The target is the Knr4/Smi1-like domain-containing protein from Planctomycetaceae.

Target sequence: MDYVEALLELAPPTDVPATSLTPLDFVEVEIKLQTTIPKDYQRILEAYRSGAFDKYLWLFSPFSKNQNVNLFEHLAIENELLEESFETELCDIVLWPAPEGLIPWAGTVNGDRIYWRTINHKTQVLVRETRSLNFQIFPLSISEFLVNALIEKIDVNCFPCDLPEDPFFQYESYD

Starting binder sequence: MSALEELQAKADALIEEAREHIIEDKELLEEYARFASEYYDDPDEDYTEEQYAILDELLKAKYELYREYEERQAAKEAAQ

In silico complex, binder last:
Amino acid sequence: MDYVEALLELAPPTDVPATSLTPLDFVEVEIKLQTTIPKDYQRILEAYRSGAFDKYLWLFSPFSKNQNVNLFEHLAIENELLEESFETELCDIVLWPAPEGLIPWAGTVNGDRIYWRTINHKTQVLVRETRSLNFQIFPLSISEFLVNALIEKIDVNCFPCDLPEDPFFQYESYD
Amino acid sequence: MSALEELQAKADALIEEAREHIIEDKELLEEYARFASEYYDDPDEDYTEEQYAILDELLKAKYELYREYEERQAAKEAAQ
């Protein structure tokens, strides 16, 4: 199943972006991240840029000029926070820039954070409950996770039940 | 020719073609970046570690060619 197409049917973006993202825009991001970007996340960024699903789940973008939804801003903040926490606790979760390290791509209005990592060339999604080291691991692609979380086919522990089925809220296009 | 040898030959050919043409042509660099990414992130493929090593060569060349292109553009701007 093509979960990006399913996502577009489920929660259509409200605007057509004024400019297109190019392959070189993603190459620049991959160099800074020191890893590839999952293809489905690239397709999601091309369609949605940044914004919120159900006015609850905020999509981050490496291209956003708004620091509150910029992937690199969150990467820096999360790495510093988690690095300090992991020094005092035994944890087998690895931090960026290690090859299997966490990269944040979304968050909730409550401050929960959602990451991807690459294990054996496949994407996994991790959800960290705000103000904790409680991680839930999903062996799903980013697009499969999004669709299943929004239609509530998977149980994300820190998400409330019965989120409003609001349209995608597009946070301003850039470029 | 085995599947592995075919992939290596295709990777070598794409890298060579890209290096012959890309340094001064942004459109060709964009086309190469698209090709390199299409092979690596195919969720329907279960590549072997040897096949991934070949695909990693394509990705590495993509990043090297982009860096070389950027360096040449910066040099042109500094000279103007």
């Amino acid at each position: 199943m093509d979960y990006v197409e399913a996502l577009l049917e489920l929660a259509p973006p409200t605007d057509v972006p004024a400019t297109s993202l190019t392959p070189l825009d993603f190459v620049e991001v991959e160099i800074k991240l020191q890893t590839t970007i999952p293809k489905d996340y690239q397709r999601i960024l091309e369609a949605y840029r940044s914004g919120a699903f159900d006015k609850y789940l905020w999509l981050f973008s490496p291209f956003s000029k708004n620091q509150n939804v910029n992937l690199f801003e969150h990467l820096a903040i999360e790495n510093e926070l988690l690095e300090e926490s992991f020094e005092t606790e035994l944890c087998d979760i690895v931090l960026w820039p290690a090859p299997e390290g966490l990269i944040p791509w979304a968050g909730t209005v409550n401050g929960d954070r959602i990451y991807w990592r690459t294990i054996n060339h496949k994407t996994q999604v991790l959800v960290r409950e705000t103000r904790s080291l409680n991680f839930q691991i999903f062996p799903l692609s980013i697009s499969e996770f999004l669709v299943n979380a929004l239609i509530e086919k998977i149980d994300v522990n820190c998400f409330p039940c019965d989120l409003p089925e609001d349209p995608f809220f597009q946070y301003e296009s850039y470029d | 020719m085995s599947a592995l040898e075919e992939l290596q030959a295709k990777a070598d050919a794409l890298i060579e073609e890209a290096r012959e043409h890309i340094i001064e042509d942004k459109e060709l660099l964009e086309e190469y970046a698209r090709f390199a990414s299409e092979y690596y992130d195919d969720p329907d493929e279960d590549y072997t570690e040897e096949q991934y090593a070949i695909l990693d060569e394509l990705l590495k060349a993509k990043y090297e060619l982009y860096r070389e292109y950027e360096e040449r553009q910066a040099a042109k701007e500094a000279a103007q």

Every structure and outcome below comes from a calculation, not from a laboratory measurement.

## Step 1: K26R, D41S, E45R

The starting binder is the first template. How does it respond to K26R and D41S in helix 2, together with E45R in the following loop?

Prediction: The combination is disfavored by the calculation, so the template stands. S41 still touches target K39 but lacks the hydrogen bond that D41 makes to its backbone. R26 stays against target L24, R45 keeps a backbone hydrogen bond to target K122, and binder R67 gains contact with target I31. The missing bond may matter, but the three mutations are not separated here.

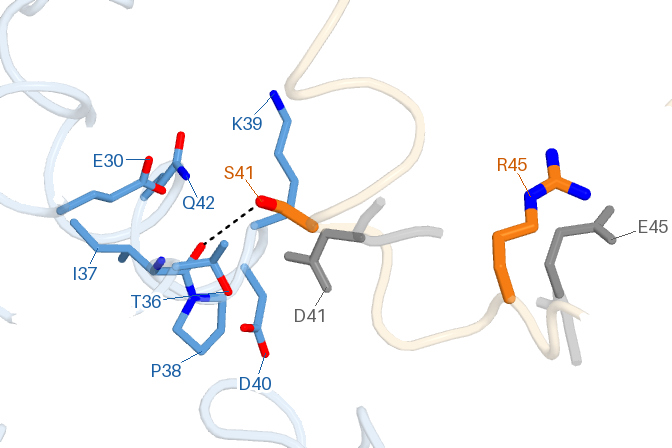
D41S and E45R near target T36, I37, P38 and K39, with old side chains in gray, new ones in orange and target residues in blue. The close-ups each come from a single predicted structure, whose polar contacts are dashed; a bond that most other predictions lack is treated as absent in the text.

## Step 2: K10E

What follows from K10E, a charge reversal in the binder's helix 1?

Prediction: This variant is a better predicted binder and becomes the template. Neither lysine nor glutamate makes lasting contact with the target here, so the contacts do not explain the gain.

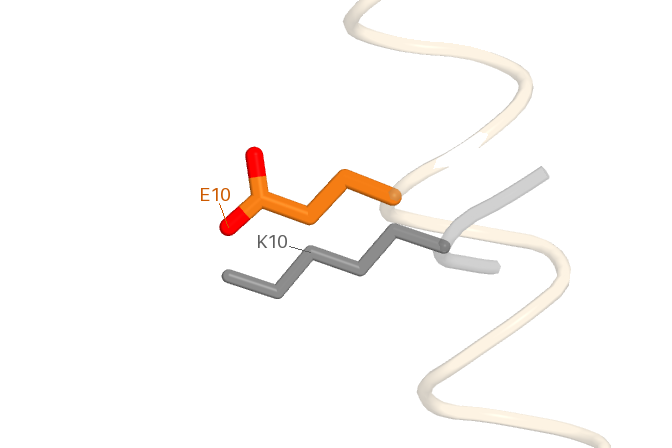
K10E, with no target residue near enough to be drawn.

## Step 3: E30Q

How does the binder fare when E30Q turns an acid in helix 2 into an amide?

Prediction: The mutation is predicted to be neutral and is not adopted. Binder E30 rests on target T22, P23 and L24, and the similarly sized glutamine retains P23 and L24. The negative charge therefore appears dispensable.

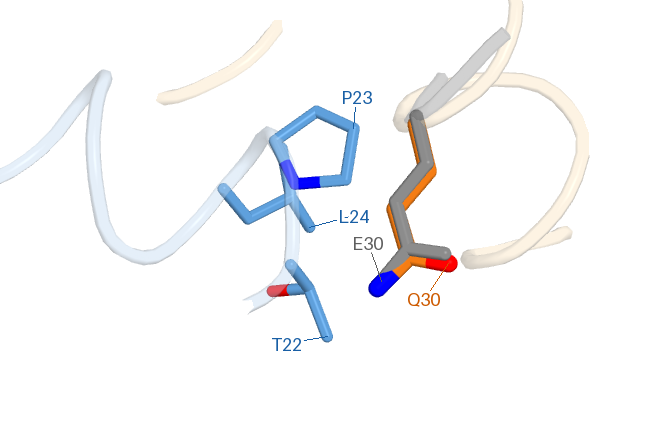
E30Q beside target T22, P23 and L24.

## Step 4: E45R

What does the loop mutation E45R do on its own?

Prediction: It is inferior by the score, and E45 stays. The backbone hydrogen bond to target K122 gives way to a glancing contact, although binder Y40 gains packing against target T36. An arginine may be unwelcome near the positively charged lysine, which would also fit step 1.

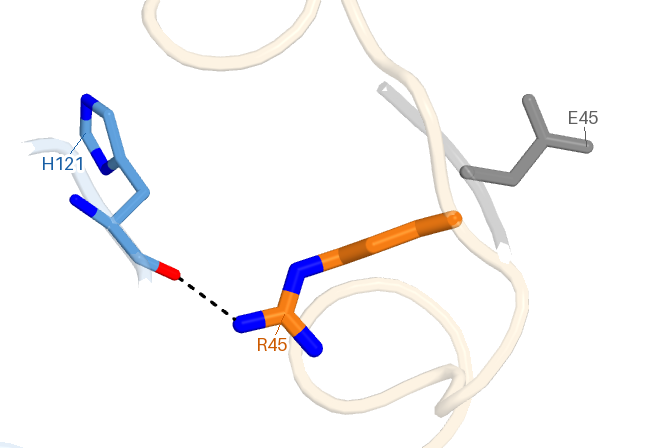
E45R shown with target H121.

## Step 5: E38D, D41Q, E57Q

What happens when E38D and D41Q in helix 2 are combined with E57Q in helix 3?

Prediction: The calculation strongly favors this variant, and all three mutations enter the template. Where E38 has no stable partner, D38 forms a salt bridge with target K39. D41 bonds to the backbone of target K39 and touches that residue; the longer Q41 does both, adding a bond to the backbone of target I37 and contact with P38. An amide can both donate and accept hydrogen bonds, which suits exposed backbone.

Position 57 stays out of steady contact, and binder E45 loses its bond to target K122. Positions 38 and 41 are plausible sources of the gain, but no single mutation can be credited.

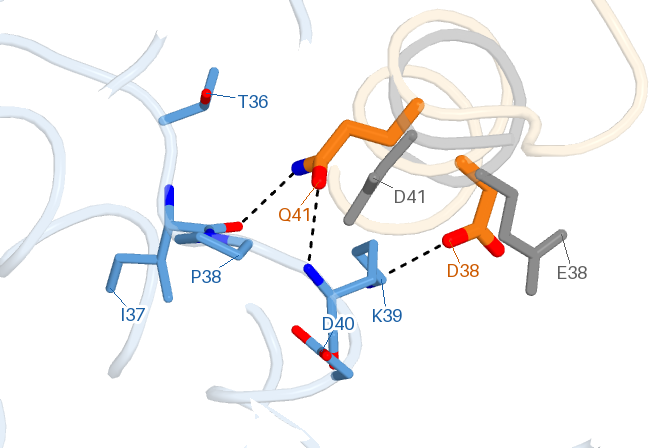
D41Q and E38D alongside target T36, I37, P38, K39 and D40.

## Step 6: E49Y

Does E49Y, which puts an aromatic ring in helix 3, help or hurt?

Prediction: The result is a poorer predicted binder and is set aside. In the template, E49 hydrogen bonds to target H121, whereas tyrosine finds no consistent partner. Losing that bond probably accounts for the decline, even though binder R34 also ceases to sit near the like-charged target K39.

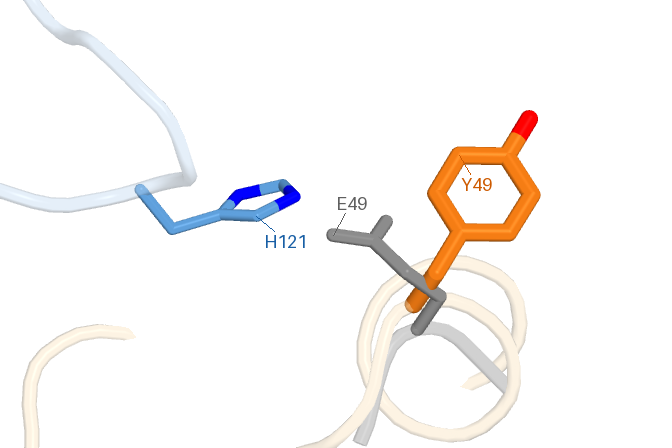
E49Y shown with target H121.

## Step 7: E30R

What is the effect of E30R, which reverses a charge in the binder's helix 2?

Prediction: It is predicted to be strongly deleterious, and the template keeps glutamate. Binder E30 lies against target P23 and L24, but the arginine variant cannot be placed reliably on the target, so its contacts are unknown. Since glutamine is tolerated, arginine's length or positive charge is a likelier cause than loss of the acid.

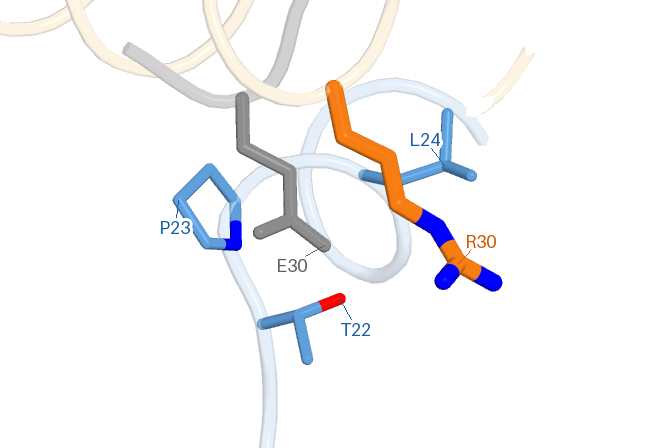
E30R with target T22, P23 and L24.

## Step 8: Y66M

How does Y66M, exchanging a ring in helix 3 for a flexible side chain, compare with the template?

Prediction: By the score it is far inferior, so Y66 remains. Tyrosine spans target L24, V27, E28 and I31 and hydrogen bonds to E28. Methionine loses both that bond and the I31 contact. Binder E70 also comes near target E28, pairing two negative charges, while the close approach of binder R34 to target K39 disappears. Less complete coverage of the target helix may contribute to the drop.

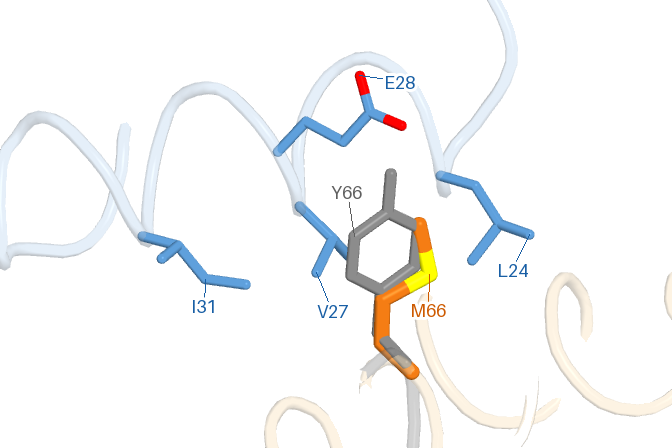
Y66M facing target L24, V27, E28 and I31.

## Step 9: R34Q

What comes of removing a positive charge from helix 2 with R34Q?

Prediction: The mutation is predicted to be beneficial and joins the template. R34 touches target P23 but holds its charge close to target K39. Glutamine preserves the P23 contact and adds a hydrogen bond to target Q42, apparently trading a repulsion for a polar partner.

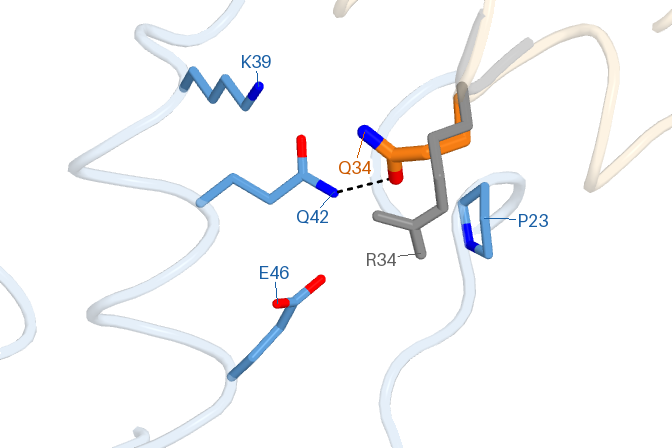
R34Q among target P23, K39, Q42 and E46.

## Step 10: Y52R

How does the design respond to Y52R in helix 3?

Prediction: This is a much poorer predicted binder, and the template is unchanged. Both side chains lie against target H121, but with arginine, binder E49 loses its hydrogen bond to that histidine. A gained contact between binder L59 and target T36 does not compensate. Tyrosine's ring may suit the histidine better and help maintain the bond that is also lost in step 6.

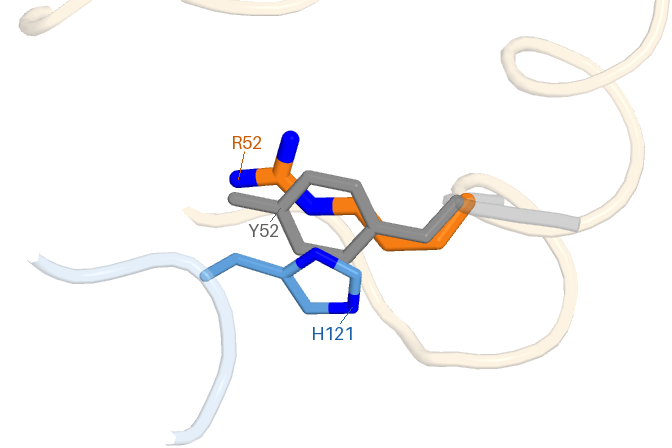
Y52R next to target H121.

## Step 11: Y63A

What happens when Y63A trims a side chain in helix 3 to a methyl group?

Prediction: The calculation heavily disfavors it, and Y63 is retained. The tyrosine covers target V27, E30 and I31 and hydrogen bonds to target E30. With alanine, no dependable arrangement of the complex emerges. A methyl group presumably supplies too little packing, and it cannot make the bond.

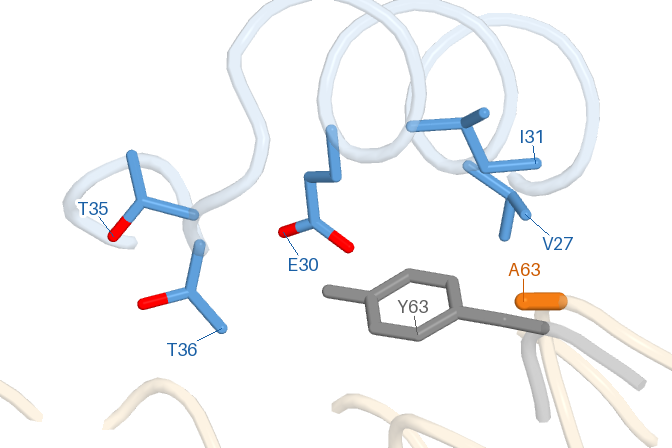
Y63A with target V27, E30, I31, T35 and T36.

## Step 12: Q34E, Q41D, Y52D

What is the joint effect of three acidic mutations, Q34E and Q41D in helix 2 and Y52D in helix 3?

Prediction: Together they are predicted to be highly deleterious, and none is kept. In the template, Q34 engages target P23 and Q42, Q41 holds the target loop from I37 to K39, and Y52 leans on target H121. The variant's placement is too uncertain to show what survives. Losing two amide donors and a ring could disturb all these sites, but each mutation's share is unknown.

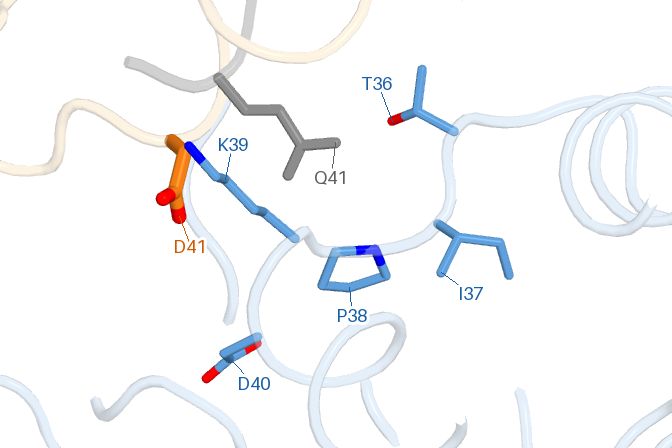
Q41D, with the variant overlaid on the template's pose, near target T36, I37, P38, K39 and D40.

## Step 13: L29F

What does L29F, a larger hydrophobic residue in helix 2, do to the design?

Prediction: Phenylalanine is inferior by the score, so leucine stays. Either residue touches target L24, and the variant gains contact between binder L59 and target T36. These contacts leave the decline unexplained, though the rigid ring may fit less comfortably.

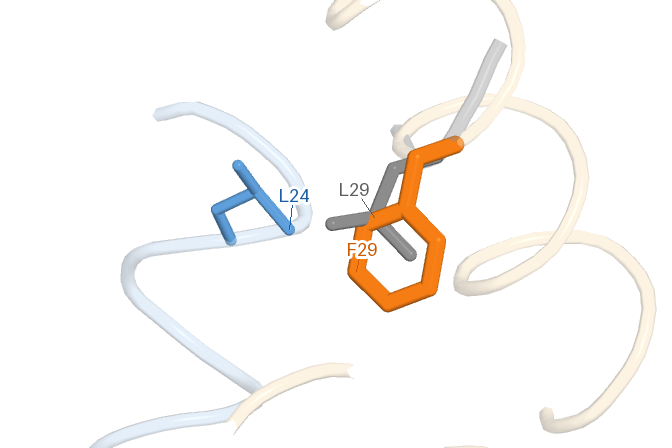
L29F beside target L24.

## Step 14: Y63F

How does Y63F, which removes a hydroxyl from helix 3, turn out?

Prediction: It yields a far poorer predicted binder and is not carried forward. Phenylalanine keeps the ring that meets target V27, E30 and I31 in the template, yet, as with alanine, the binder's position becomes uncertain. This suggests that the hydroxyl's hydrogen bond to target E30 is important.

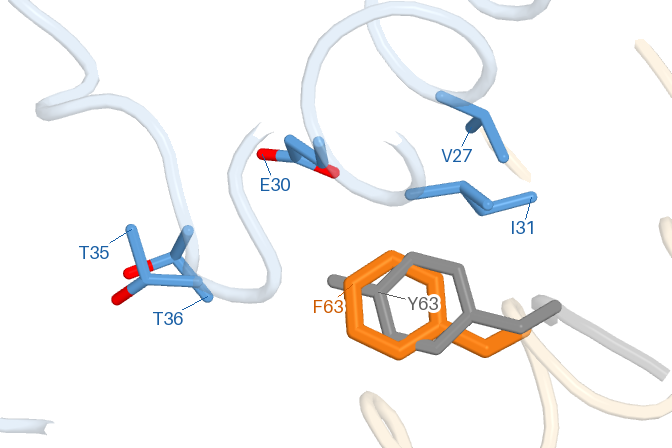
Y63F with target V27, E30, I31, T35 and T36.

## Step 15: Y66W

What results from Y66W, which enlarges an aromatic side chain in helix 3?

Prediction: Tryptophan is strongly disfavored by the calculation, and tyrosine stays. W66 still contacts target L24, V27 and E28 and hydrogen bonds to E28. Like methionine, however, it misses target I31, and binder E70 again approaches target E28. The bond alone seems insufficient; the lost packing, the neighboring acids or both may explain the two results.

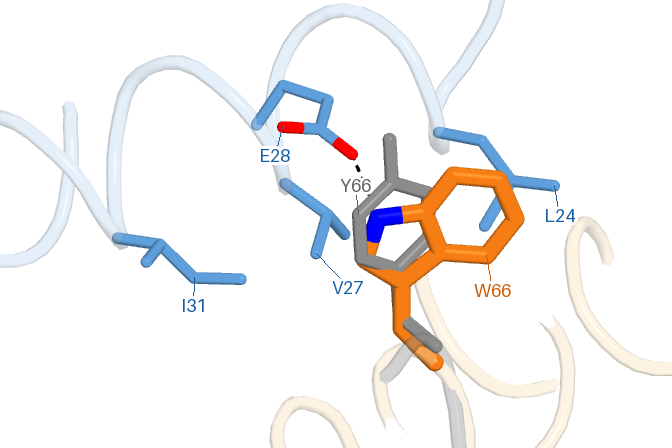
Y66W facing target L24, V27, E28 and I31.

## What the predictions favor

The best design is the template from step 9, which carries K10E, R34Q, E38D, D41Q and E57Q and is far superior to the start by the score.

Final binder sequence: MSALEELQAEADALIEEAREHIIEDKELLEEYAQFASDYYQDPDEDYTEEQYAILDQLLKAKYELYREYEERQAAKEAAQ

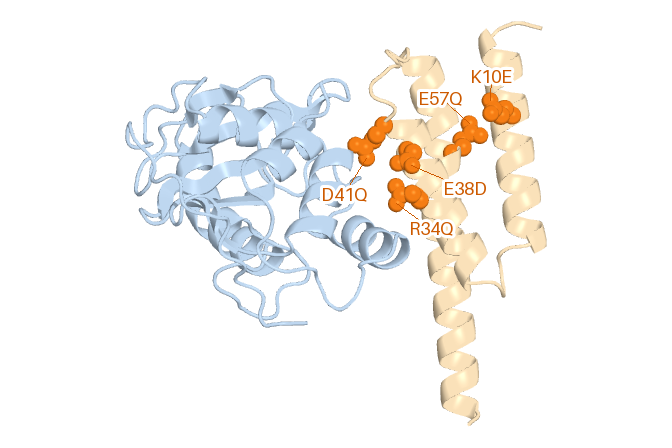
The final complex, with the target in pale blue, the binder in pale orange and side chains that differ from the start as orange spheres.

Against the target helix bearing L24 to I31, the predictions favor tyrosines at binder positions 63 and 66, each combining packing with a hydrogen bond to a glutamate. Leucine suits position 29, and glutamate or glutamine suits 30. Binder K62 adds a salt bridge to target E30, though its contribution is untested.

Around target K39, the favored binder has glutamine at 34, plus aspartate at 38 and a backbone-bonding glutamine at 41, the latter two supported only as part of a combined change. At target H121, it offers E49 for hydrogen bonding and Y52 for packing.

The calculations argue against arginine at binder positions 30, 34, 45 and 52, phenylalanine at 29, tyrosine at 49, and even aromatic replacements for Y63 and Y66.